Q: How does a small protein grip a site where aromatic and aliphatic side chains lie among charged ones? The target is a type II toxin-antitoxin system RelE/ParE family toxin from the DPANN group, and the binder is a 69-residue minibinder.

Target sequence: MKLEELKKIVKEKIENLEFVPYFSSKFEQRPYLTKELVKFSLKDFDNYLGFQKHFVKGTSRFRIGIKLSGKYVLVVVLEIEKEHLNIVTAWKTSRKWQKAIQK

Starting binder: SEREEEFLRAAHELVEAVRRGRRSEFDRLGREVLRAARRAGVPLSRVKSTLVLMGLDEREFDRRFPKLQ

The predicted pose of the binder on its target:
Amino acid sequence: MKLEELKKIVKEKIENLEFVPYFSSKFEQRPYLTKELVKFSLKDFDNYLGFQKHFVKGTSRFRIGIKLSGKYVLVVVLEIEKEHLNIVTAWKTSRKWQKAIQK
Amino acid sequence: SEREEEFLRAAHELVEAVRRGRRSEFDRLGREVLRAARRAGVPLSRVKSTLVLMGLDEREFDRRFPKLQ
């Protein structure tokens, strides 16, 4: 799968986001993190930097890096379901993460 | 929530204006950010962290935002 194919799938399903149970518990350790920030960032298709794909319990899980600014990247982990996106977690990191993904 | 989404759009608009050199818009857009934050229940500390995350200089926030309240 290429990045543009991932963007197309996300664009098709962006209005149908589901968040795993306990996603909001991450707010205590990541005050910048909200469901709205995740959605806002996922819609910013021109700033997708890349992704990693992993299989977890027979489901494909995508770790997507999205540029927030010159300093920060939001990493979003999601699963693609038939009719929705299942958001697993997200966190901010430095732009050096982009280099690791792109190799 | 829709109010949180409005806050994020206002914050993004301010940072975009600064990045594109439209600093004359700062006070107007900054007041819009604060209004949207109040409506969304977003505390000033999260307003600051959100704007900095999007690319606003932290010192510019500290210098400019207290004067807008």

A: It has to cover the nonpolar surface while accommodating the charges nearby. In the starting binder's helix 1, S1 makes a backbone hydrogen bond to target E36, E4 lies against that same glutamate, L8 meets target E36, L37 and F40, and H12 rests on F40. From helix 3, M54 also reaches F40, while L53 sits among target Y32, L68, Y72 and K92, with a backbone hydrogen bond to S69. Every verdict on binding comes from assessing predicted structures, so both are computed rather than measured.

Q: What does the first trial, L53T, do?

A: It is predicted to be severely damaging. Leucine's place among target Y32, L68, Y72 and K92 gives way to a complex with no reliable arrangement. Threonine is shorter and more polar, and probably fills that largely nonpolar pocket poorly.

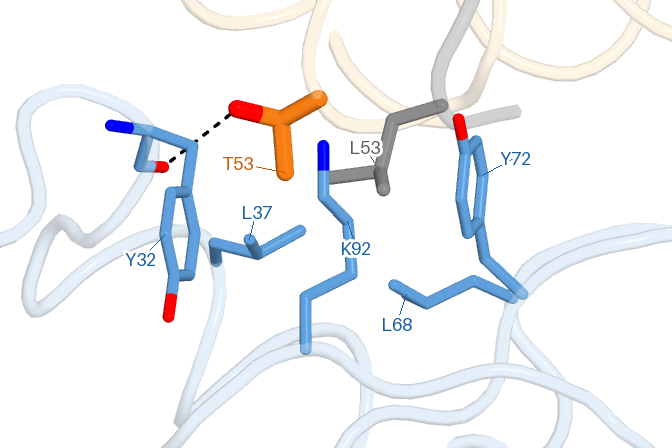
Binder mutation L53T, with the old side chain gray, the new one orange, and target Y32, L37, L68, Y72 and K92 blue. The close-ups each come from a single predicted structure, whose polar contacts are dashed; the text follows the consensus of the predictions, so the two can differ.

Q: And R9N, in helix 1?

A: It ranks far lower than the start. R9 only grazes target F40, yet with asparagine the binder cannot be placed with confidence. So light a contact does not explain so large a loss.

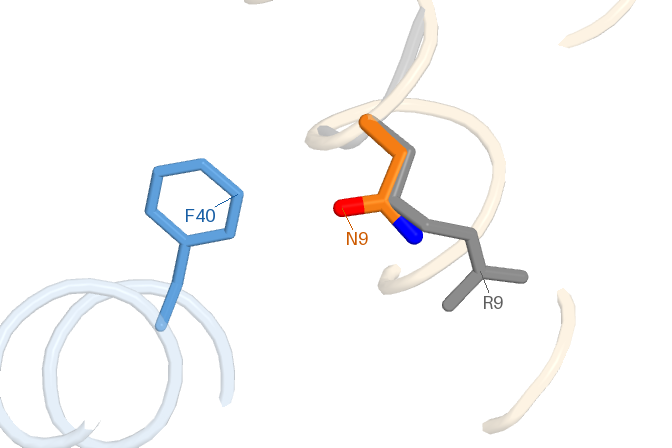
R9N near target F40, with the variant laid onto the earlier design's pose.

Q: How does M54F fare?

A: This mutation is predicted to be highly advantageous, and the variant becomes the current lead. Methionine lies against target F40, whereas phenylalanine engages both L37 and F40. A broad, rigid ring plausibly covers this hydrophobic face of the target helix better than a flexible chain.

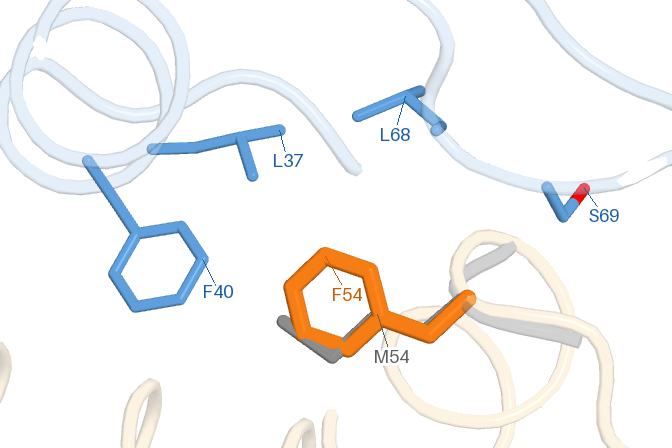
M54F beside target L37, F40, L68 and S69.

Q: With F54 carried forward, what about E4D?

A: The variant ranks lower. Either acid sits against target E36, with like charges close together. Aspartate thus shortens the side chain without relieving the likely repulsion, though the contacts show no clear cause for the drop.

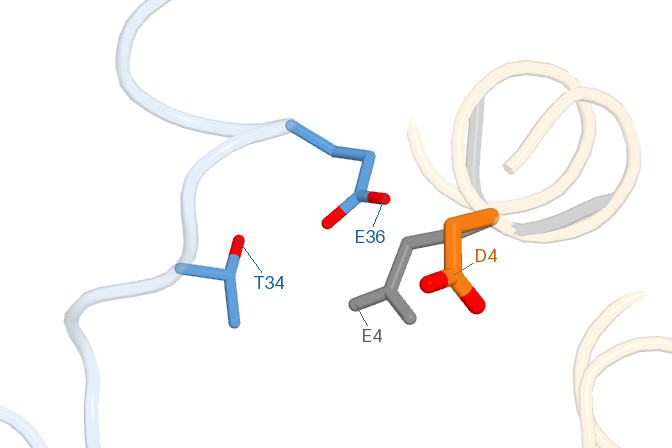
E4D with target T34 and E36.

Q: What happens with F54N?

A: It ranks far below the current lead. The ring that covers target L37 and F40 is gone, and no dependable binding mode emerges. A small polar amide is presumably a poor partner for those greasy side chains.

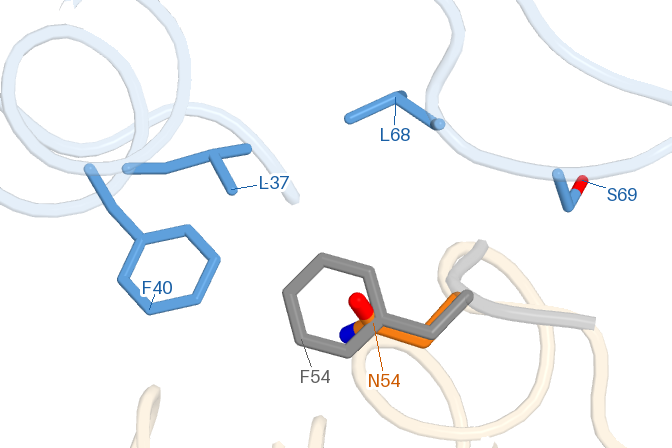
F54N laid onto the earlier design's pose, with target L37, F40, L68 and S69.

Q: What about R46M, in helix 3?

A: Heavy damage is predicted. Arginine just brushes target P31 and T34, while methionine settles against E36, L37 and F40 with the binder docked differently. The new hydrophobic side chain may favor a rival arrangement on the patch that binder L8 and F54 otherwise occupy. Gaining contacts at one residue need not improve the whole interface.

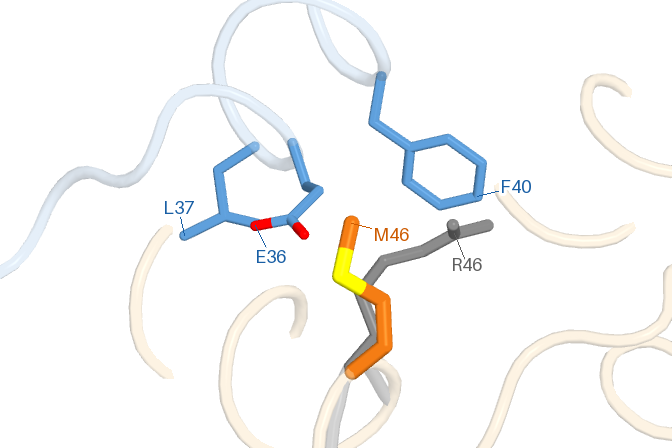
R46M with target E36, L37 and F40, the old binder laid onto the new pose.

Q: How does E4I compare?

A: It ranks lower, so E4 stays. Isoleucine keeps the contact with target E36 and removes the pairing of like charges, which might be expected to help. The contacts leave this unexplained, but glutamate does favor helices more than isoleucine or aspartate, which could matter near the start of helix 1.

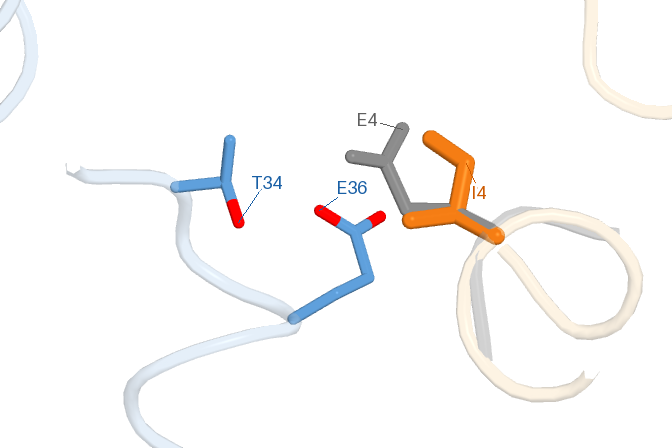
E4I alongside target T34 and E36.

Q: What is the prediction for H12K?

A: The mutation is predicted to be damaging. Histidine and lysine both lean on target F40, and the lysine gains no further partner in this model. Perhaps a flat ring suits F40 better than a flexible chain with an unpaired charge.

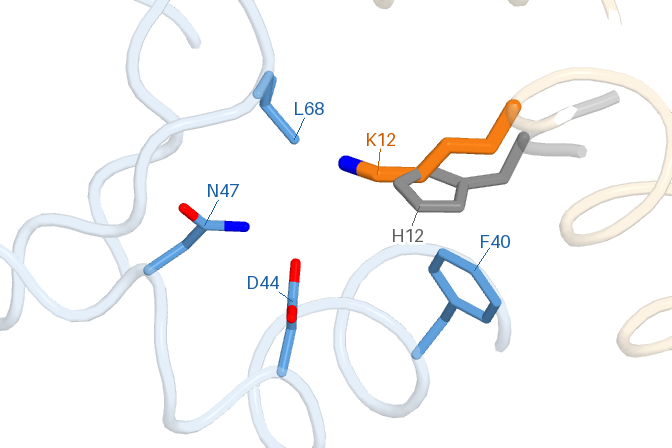
H12K with target F40, D44, N47 and L68.

Q: Suppose L53V and F54L are made together?

A: The pair ranks much lower. V53 keeps target Y32, K92 and the backbone bond to S69, but loses L68 and Y72. L54 gives up target L37 and F40 and only skims L68 and S69. Binder S49 gains a contact with target P31, evidently too little to compensate. Both smaller side chains cover less, and this trial cannot divide the blame.

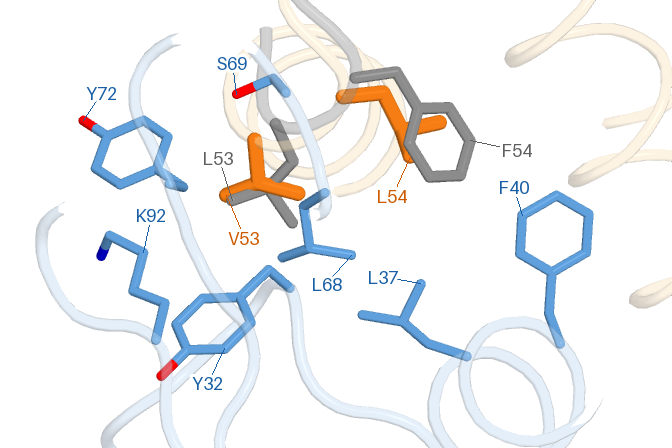
L53V and F54L among target Y32, L37, F40, L68, S69, Y72 and K92.

Q: Where does E5F land?

A: It ranks higher and becomes the current lead. Glutamate forms a salt bridge with target K39, whereas phenylalanine lies across E36, K39 and F40. Charged residues have nonpolar stems, and covering those along with F40 seems to be worth more than the ion pair.

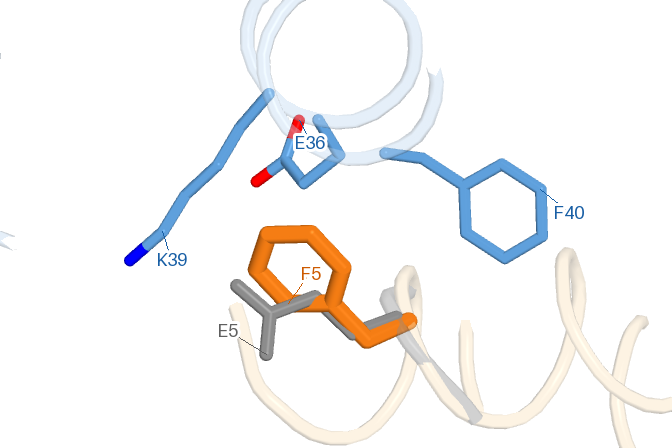
E5F with target E36, K39 and F40.

Q: On the design with F5 and F54, what does V52A do?

A: It is predicted to be damaging. Valine and alanine alike make only glancing contact with target Y72 from helix 3, so the interface offers no evident reason.

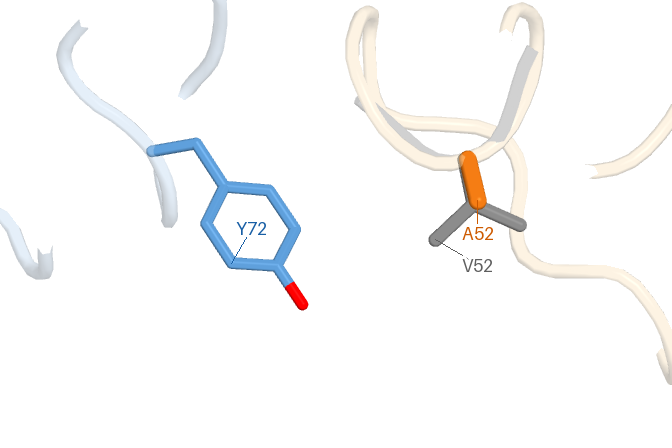
V52A near target Y72.

Q: And L53F?

A: That variant ranks far lower. Leucine fits among target Y32, L68, Y72 and K92, but with phenylalanine the binder's placement becomes uncertain. Hydrophobicity alone is apparently insufficient here, and the ring may be too bulky or too flat.

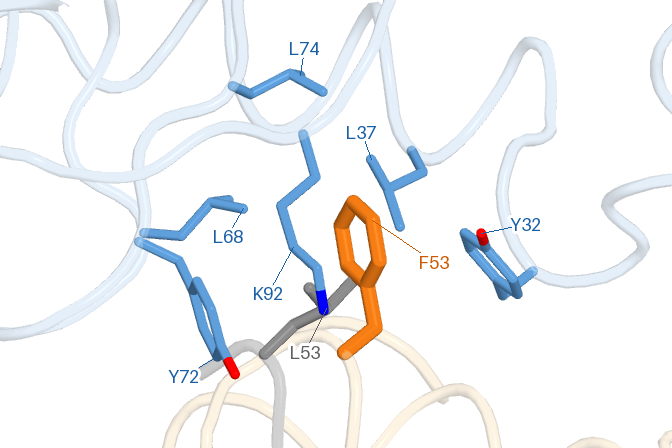
L53F with target Y32, L37, L68, Y72, L74 and K92.

Q: What comes of H12V?

A: The prediction is that it is very damaging. Valine still touches target F40, as histidine does, so no lost partner accounts for it. Its short, beta-branched side chain may sit poorly in helix 1 or meet the ring less favorably.

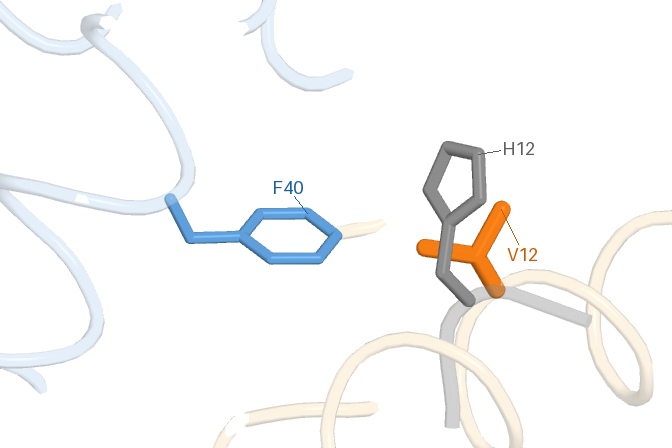
H12V next to target F40.

Q: How does L53V do by itself?

A: It ranks far below the current lead. Valine retains target Y32, L68, K92 and the backbone bond to S69, but no longer reaches Y72. Being a carbon shorter, it probably underfills the pocket, and the loss is large even with binder F54 intact.

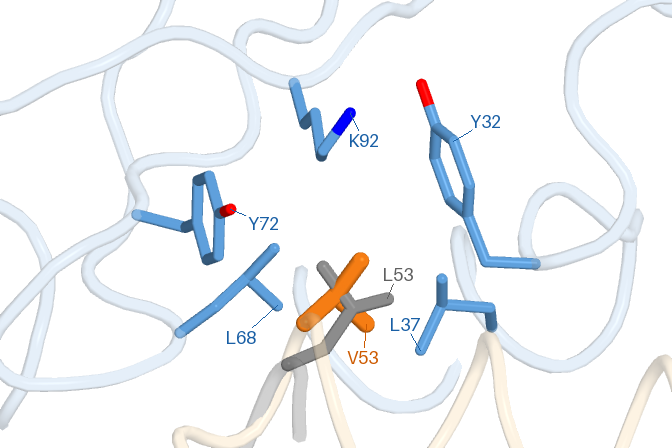
L53V with target Y32, L37, L68, Y72 and K92.

Q: What about L53N?

A: This is also predicted to be severely damaging. No trustworthy docking replaces leucine's fit against target Y32, L68, Y72 and K92. Asparagine branches at the same carbon as leucine, which suggests that a similar outline is insufficient when the tip is polar.

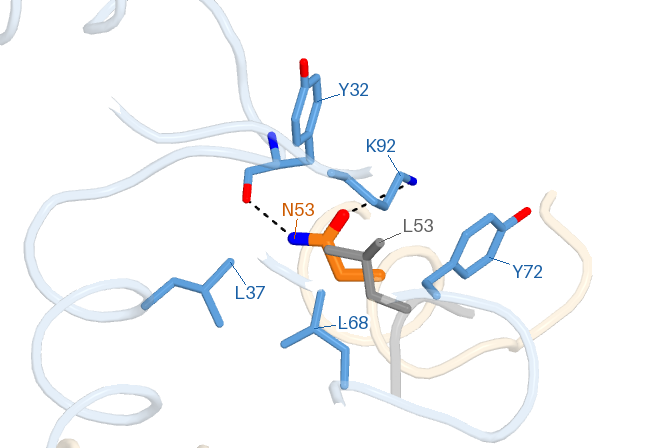
L53N amid target Y32, L37, L68, Y72 and K92.

Q: And H12K combined with E16R?

A: Together they rank higher, and both are kept. K12 preserves histidine's contact with target F40 and adds a salt bridge to D44. Position 16, a turn further along helix 1, has no consistent target contact as either glutamate or arginine. Removing that acid might free K12 to pair with D44, which would fit H12K ranking lower alone. However, that earlier trial also lacks F5, and E16R is never tried separately, so neither mutation can take sole credit.

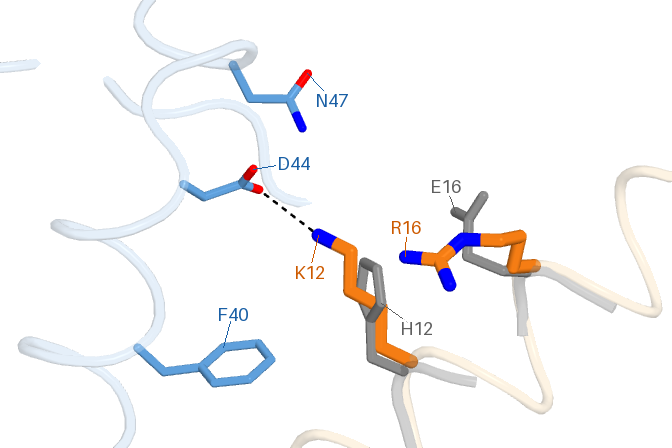
H12K and E16R with target F40, D44 and N47.

Q: Which design is best overall?

A: The one carrying E5F, H12K, E16R and M54F. It ranks far higher than the start, and its interface is predicted with confidence. In that model, binder R9 also rests against target F40, and binder R46 against target T34.

Final binder: SEREFEFLRAAKELVRAVRRGRRSEFDRLGREVLRAARRAGVPLSRVKSTLVLFGLDEREFDRRFPKLQ

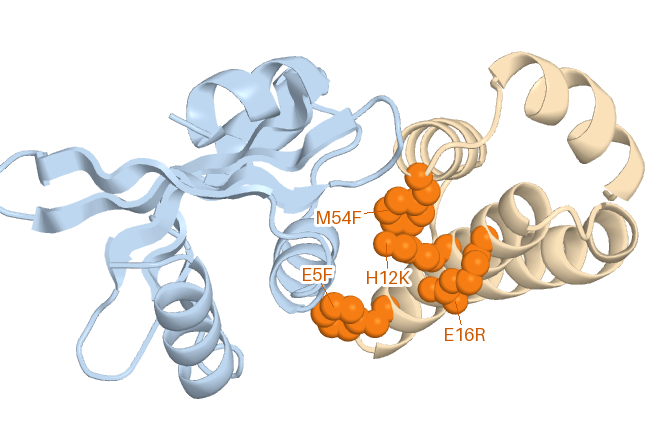
The whole final complex, with the target pale blue, the binder pale orange, and side chains that differ from the start as orange spheres.

Q: So what does this target want from a binder?

A: The predictions favor two hydrophobic anchors on helix 3: leucine at 53, among target Y32, L68, Y72 and K92, and phenylalanine at 54, over target L37 and F40. From helix 1, they favor surrounding F40 with an aromatic ring at 5, alongside L8 and the long side chain of R9. Lysine at 12 is favored where it also pairs with target D44, as it does in the company of F5 and R16.

They disfavor shorter, polar or aromatic replacements at binder position 53, asparagine at 9 or 54, valine at 12, and methionine at 46. They also favor keeping E4 and V52, since a residue that looks electrostatically awkward or nearly idle can still outrank its replacements.